Interviewer: The target is tetratricopeptide repeat domain 23 like, from Boreoeutheria, possibly a single domain of it: QAYSICVSSFTEISPQTAEVGALLAKAYAMSGDPQHRDAVEVYFIKSINAYQATLGTKNRETLAIIEEFCNWLAQIGKKQEAYRLLKASLKSQVISYGDCSEKVAETLYNMGTICFAKGEVRKANHLLRKCLMIQILIYGNDHSKSRETKNLLTLIQRASKSPSRWKREAIPGRRNSVCKGTEV

The starting minibinder is: MSSEEILKIIDQQLKEFVKILKKIVKALASGSSKSKGFFEKIIEIIAEPYDENVEILKEILKQ

Computed backbone of the complex, before any changes:
């Protein structure tokens, strides 16, 4: 019976353990000192493990702390690691929040911006178009978030079309007939 | 000291840590930046007993 009482009390404490770990990670990250990056990572991982063990991998608090860790990873330049975690959590986000939710749209947006930064233009375009469709359903066309996504898609499409425009402008022999004038 | 008494002490400490850390996170998010060194010291003061509490909880769960 003492064992049963201890297990019951541990279950009540375990979500608090995860929350303190998450808050420690956030506080170290927000203090801004790069020498604390190891501590930030350690406390994020401890918090994620505790949330997963107590509340489950599909629980909204578990998904929220994973997203915060991914945002931090991207901020410090570990974008591939952030992308892998976002992709791995996407199915659980759809189950927990629904496929037309702000959270799923935000995840798709973040994955798309990472892909664009890596030069994976087709994948970025695909992810951001999915994001935009959800944003239009939630907010409408004129909302600032929908407009932001549209602007990014336009930028991506322009970047893929015109790699050599400056070369054409820079050609100094603009009039062959004049220069060759028979050389001329 | 019994496992039940230890769990009660840890529970109380964790509740206090949540309160303090939420205030720190909120202050840091608002950009009241002159206090970063002060908040960093408080974070370290909380981190040590938190790590000890986690180890104690693991020991109790093994039993």
């Amino acid at each position: 019976q003492a064992y049963s009482i201890c297990v019951s009390s541990f279950t009540e404490i375990s979500p608090q353990t995860a929350e303190v770990g998450a808050l420690l990670a956030k506080a170290y990250a927000m203090s801004g000192d790069p020498q604390h990056r190891d501590a930030v990572e350690v406390y994020f991982i401890k918090s994620i493990n505790a949330y997963q063990a107590t509340l489950g991998t599909k629980n909204r608090e578990t998904l929220a702390i994973i997203e915060e860790f991914c945002n931090w990873l991207a901020q410090i330049g570990k974008k591939q690691e952030a992308y892998r975690l976002l992709k791995a959590s996407l199915k659980s986000q759809v189950i927990s929040y629904g496929d037309c939710s702000e959270k799923v749209a935000e995840t798709l947006y973040n994955m798309g911006t990472i892909c664009f930064a890596k030069g994976e233009v087709r994948k970025a375009n695909h992810l951001l178009r999915k994001c935009l469709m959800i944003q239009i359903l939630i907010y409408g066309n004129d909302h600032s978030k929908s407009r932001e996504t549209k602007n990014l898609l336009t930028l991506i499409q322009r970047a893929s079309k015109s790699p050599s425009r400056w070369k054409r402008e820079a050609i100094p022999g603009r009039r062959n007939s004049v220069c060759k004038g028979t050389e001329v | 000291m019994s496992s039940e008494e230890i769990l009660k002490i840890i529970d109380q400490q964790l509740k206090e840590f949540v309160k303090i850390l939420k205030k720190i996170v909120k202050a840091l998010a608002s950009g009241s930046s002159k206090s970063k060194g002060f908040f960093e010291k408080i974070i370290e003061i909380i981190a040590e007993p938190y790590d000890e509490n986690v180890e104690i909880l693991k020991e109790i769960l093994k039993q």

Designer: All structures and binding effects here are a model's predictions, not measurements.

Interviewer: Give me a call on phenylalanine in place of the binder's Tyr50, with alanine in place of Leu61: keep, cut, or indifferent?

Designer: Keep both; predicted binding improves. On the binder's second helix, Phe50 still packs against the target's Thr17, Val20, Gly21, Leu24 and Tyr43, losing the hydrogen bond to Thr17's backbone. Ala61 gives up leucine's contact with target Phe10. A plain ring may suit that largely nonpolar patch, but either mutation could be responsible.

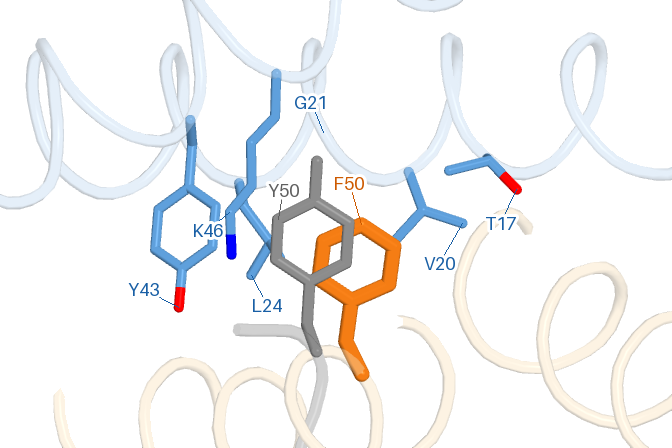
Phenylalanine in place of Tyr50 near target Thr17, Val20, Leu24 and Tyr43, with the old side chain gray, the new orange and target residues blue. These views use one predicted model apiece and draw its polar contacts as dashes; only those that persist from model to model count as bonds in the text.

Interviewer: With threonine in place of Ile10, is binding tightened or loosened?

Designer: Greatly loosened, by the look of the prediction, which gives no reliable complex. Ile10, on the first helix, only grazes target Ile13, so its importance may lie in supporting the binder's own fold.

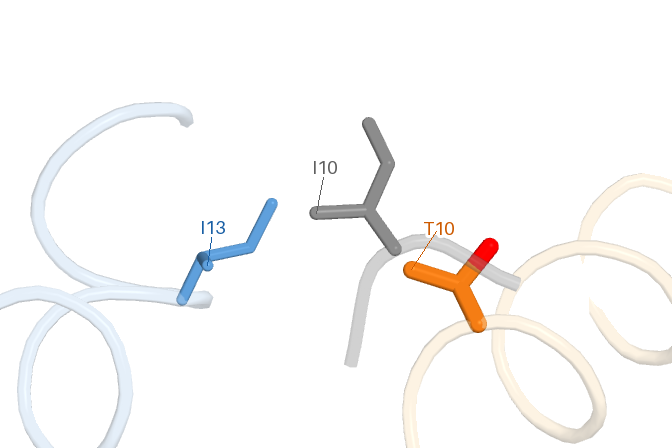
Threonine in place of Ile10, overlaid on the earlier pose beside target Ile13.

Interviewer: Would isoleucine in place of Val18, with arginine in place of Lys22, be preferred over the running best?

Designer: No, the running best is expected to bind far better. Both first-helix residues rest on target Leu23; Val18 also meets target Glu19, with which Lys22 forms a salt bridge. The variant has no dependable placement. Both mutations preserve the chemistry, so shape may matter.

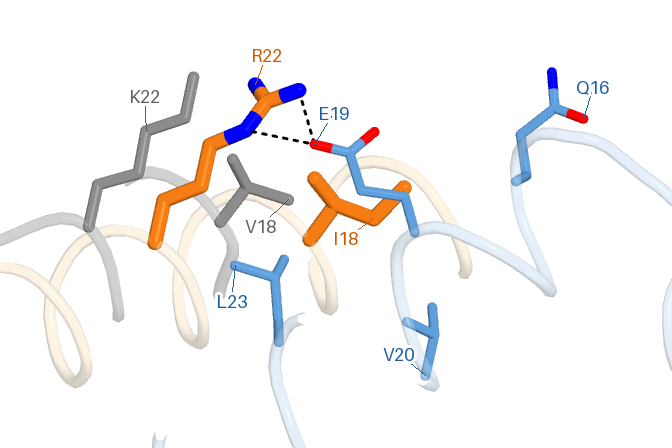
Isoleucine in place of Val18 and arginine in place of Lys22, near target Glu19 and Leu23.

Interviewer: Tell me plainly whether methionine in place of Ile60, with threonine in place of Ala61, helps or harms.

Designer: It harms predicted binding severely, leaving the docking uncertain. Neither original residue, near the second helix's end, holds a steady target contact, so the contacts don't explain it.

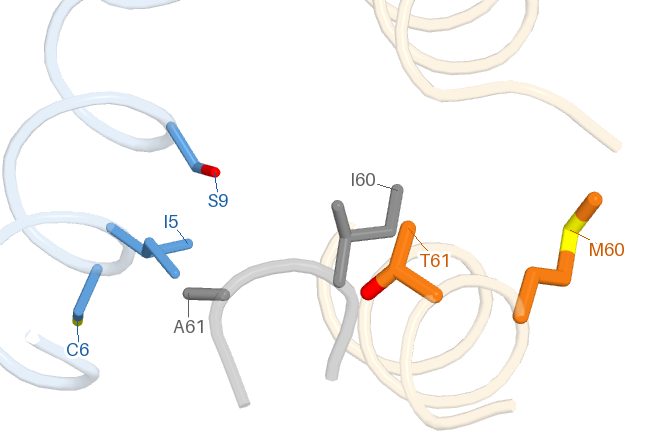
Methionine in place of Ile60 and threonine in place of Ala61, overlaid on the earlier pose near target Ile5, Cys6 and Ser9.

Interviewer: If the running best acquires lysine in place of Leu7, which direction would binding move?

Designer: Upward, the model suggests, so Lys7 stays. Leucine, early in the first helix, leans on target Ile13, whereas lysine has no lasting partner. Perhaps this edge position is exposed enough to favor a charged side chain.

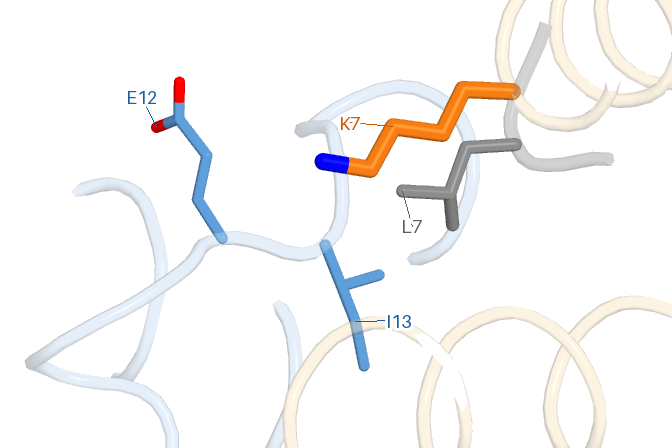
Lysine in place of Leu7, near target Glu12 and Ile13.

Interviewer: Would tyrosine in place of Phe50, with valine in place of Gln63, hurt the binder's grip?

Designer: Yes, it is predicted to weaken it. Tyr50 regains the hydrogen bond to target Thr17's backbone and keeps the same packing partners. Neither residue at the binder's tip, position 63, engages the target steadily. The hydroxyl may cost more to bury than its bond repays, though valine's part is unresolved.

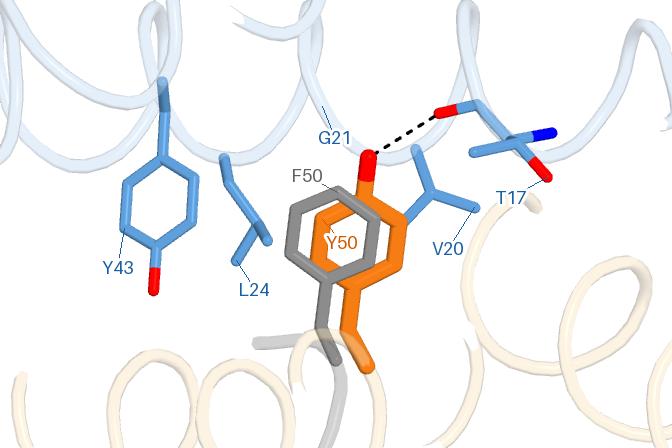
Tyrosine in place of Phe50, among target Thr17, Val20, Gly21, Leu24 and Tyr43.

Interviewer: Your call on methionine in place of Ile24: keep, cut, or indifferent?

Designer: Cut; modelled binding worsens sharply, with no trustworthy arrangement. Ile24, in the first helix, just brushes target Ala27. Its branched shape may brace the binder's helices better than flexible methionine does.

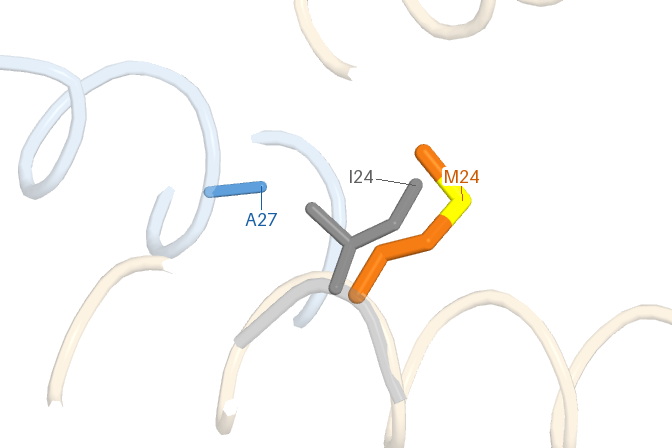
Methionine in place of Ile24, overlaid on the earlier pose beside target Ala27.

Interviewer: With isoleucine in place of Val18 and leucine in place of Ala61, does binding tighten or loosen?

Designer: It loosens greatly in the prediction, and the binder's placement becomes unclear. Val18 sits against target Glu19 and Leu23, while Ala61 now skims target Thr11. Both mutations add bulk, but the starting design accommodates Leu61, so simple crowding is an uncertain explanation.

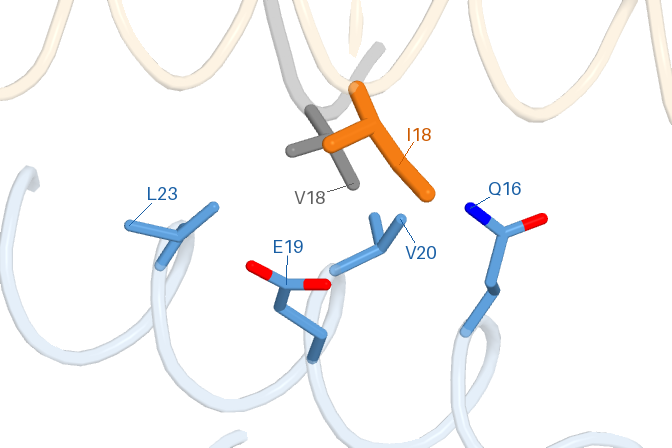
Isoleucine in place of Val18, overlaid on the earlier pose near target Glu19 and Leu23.

Interviewer: Would tryptophan in place of Leu14, alanine in place of Val25 and leucine in place of Ala47 beat the running best?

Designer: No, that variant is predicted to bind far worse, without a convincing complex. On the first helix, Leu14 covers target Gln16, Thr17 and Val20, and Val25 meets target Ala27 and Met30. On the second, Ala47 fits against target Leu24 and Tyr43. The larger residues could crowd the interface, while Ala25 could leave a gap.

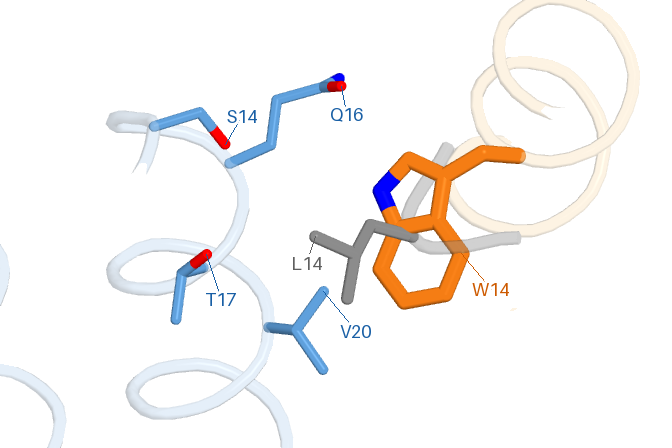
Tryptophan in place of Leu14, overlaid on the earlier pose near target Gln16, Thr17 and Val20.

Interviewer: Plainly, do arginine in place of Asp11, alanine in place of Lys22 and aspartate in place of Glu40 help or harm?

Designer: They do heavy harm to expected binding, and no clear docking emerges. Asp11 lies lightly against target Ser14 and Gln16. Ala22 cannot keep the salt bridge to target Glu19. Glu40, on the second helix, hydrogen-bonds to target Ser31 and His36 despite the like charge of target Asp33 nearby, and aspartate may be too short to reach. Any of these could contribute.

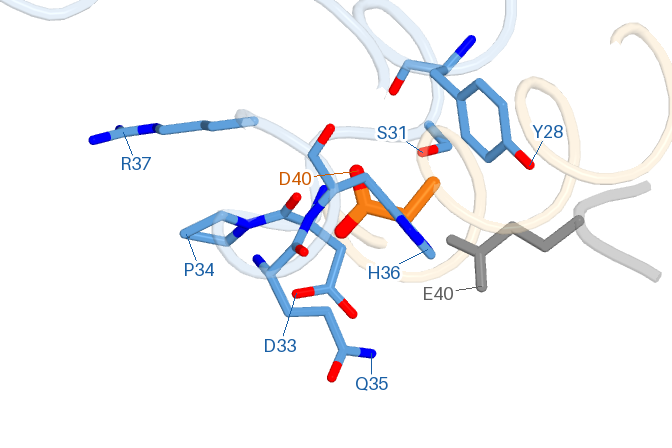
Aspartate in place of Glu40, overlaid on the earlier pose near target Ser31, Asp33 and His36.

Interviewer: Suppose we have glutamine in place of both Lys8 and Phe17, and alanine in place of Ile43. Which way would binding move?

Designer: Steeply downward, most likely, as the model finds no settled complex. Lys8 has no regular target partner, Phe17 rests on target Val20, and second-helix Ile43 packs against target Ala27 and Tyr28. Alanine could hollow out that nonpolar contact, though it isn't tested alone.

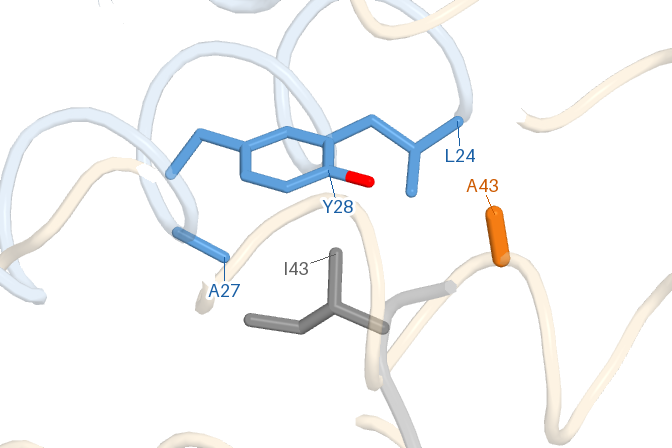
Alanine in place of Ile43, overlaid on the earlier pose near target Leu24, Ala27 and Tyr28.

Interviewer: Would glutamate in place of both Leu21 and Gln63 hurt the grip?

Designer: Yes, predicted binding weakens drastically, and the binder's position is left in doubt. Leu21, in the first helix, nestles against target Leu23 and Leu24, while Gln63 makes no steady contact. Burying a charge against those leucines is the likelier problem.

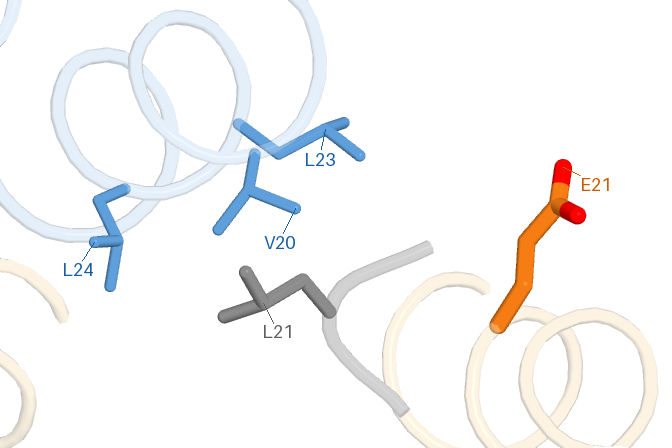
Glutamate in place of Leu21, overlaid on the earlier pose near target Val20, Leu23 and Leu24.

Interviewer: Keep, cut, or indifferent on glutamine in place of Phe17, isoleucine in place of Val25 and valine in place of Ile46?

Designer: Keep all three; computed binding improves. Gln17 retains the contact with target Val20. Ile25 holds target Ala27 and Met30 and also reaches target Leu23 and Lys26. On the second helix, Val46 settles against target Leu24, which isoleucine only grazed. Fuller packing may explain the gain, though credit can't be divided. Gln17 is tolerated here, casting more suspicion on Ala43 in the earlier variant.

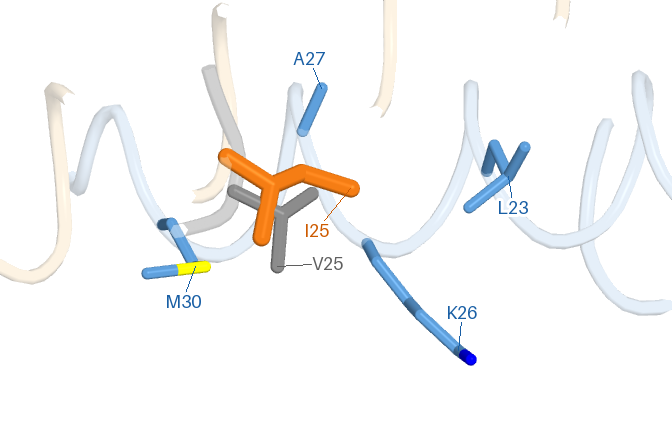
Isoleucine in place of Val25, near target Leu23, Lys26, Ala27 and Met30.

Interviewer: Does histidine in place of Leu57 tighten or loosen binding?

Designer: It loosens it greatly, according to the model. Leu57, late in the second helix, lies against target Glu12. Histidine instead meets target Phe10 and Ile13 and hydrogen-bonds to Ile13's backbone. Those contacts don't account for the loss; perhaps a polar ring fits poorly where leucine's nonpolar chain sits.

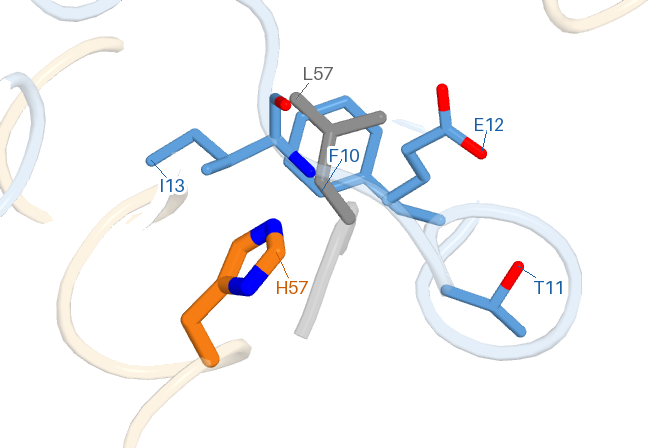
Histidine in place of Leu57 near target Phe10, Glu12 and Ile13, with the old binder overlaid on the new pose.

Interviewer: Would leucine in place of Ile9, with isoleucine in place of Val18, be preferred over the running best?

Designer: No; predicted binding is about level, so neither is adopted. First-helix position 9 lacks a steady target contact either way. Ile18 keeps target Glu19 and Leu23 and adds Gln16 and Val20, without evident benefit. Isoleucine can therefore fit here, and the earlier losses may reflect the accompanying mutations or the different background.

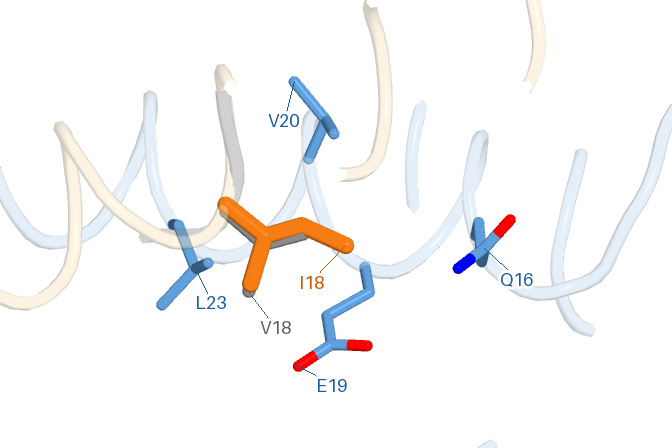
Isoleucine in place of Val18, near target Gln16, Glu19, Val20 and Leu23.

Interviewer: Which design comes out best overall?

Designer: The one carrying Lys7, Gln17, Ile25, Val46, Phe50 and Ala61. It is predicted to bind far better than the start, with a confidently modelled interface: MSSEEIKKIIDQQLKEQVKILKKIIKALASGSSKSKGFFEKIIEIVAEPFDENVEILKEIAKQ

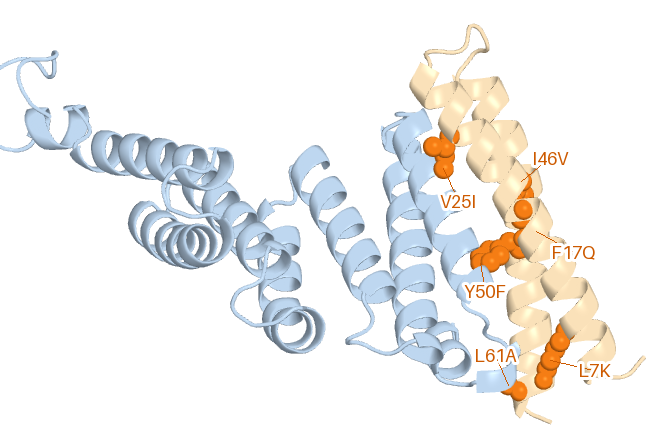
The final complex, with the target pale blue, the binder pale orange and side chains differing from the start as orange spheres.

Interviewer: What does this target want from a binder?

Designer: The predictions favor closely fitted nonpolar side chains over the target's Val20, Leu23, Leu24, Ala27 and Met30. The binder supplies Leu14, Val18, Leu21, Ile25 and Leu28 from one helix, and Ile43, Val46, small Ala47 and aromatic Phe50 from the other. Around them, binder Lys22 pairs with target Glu19, Glu40 hydrogen-bonds to target His36, and Asp51 engages target Tyr43 and Lys46.

They also favor keeping the binder's Ile10, Ile24 and Leu57, where single replacements cost heavily, and prefer lysine to leucine at position 7. With less certainty, since these mutations come in groups, they argue against charge at binder position 21, much more bulk at 14 or 47, alanine at 25 or 43, and shortening Lys22 or Glu40. An added hydrogen bond or contact is not enough by itself to improve predicted binding.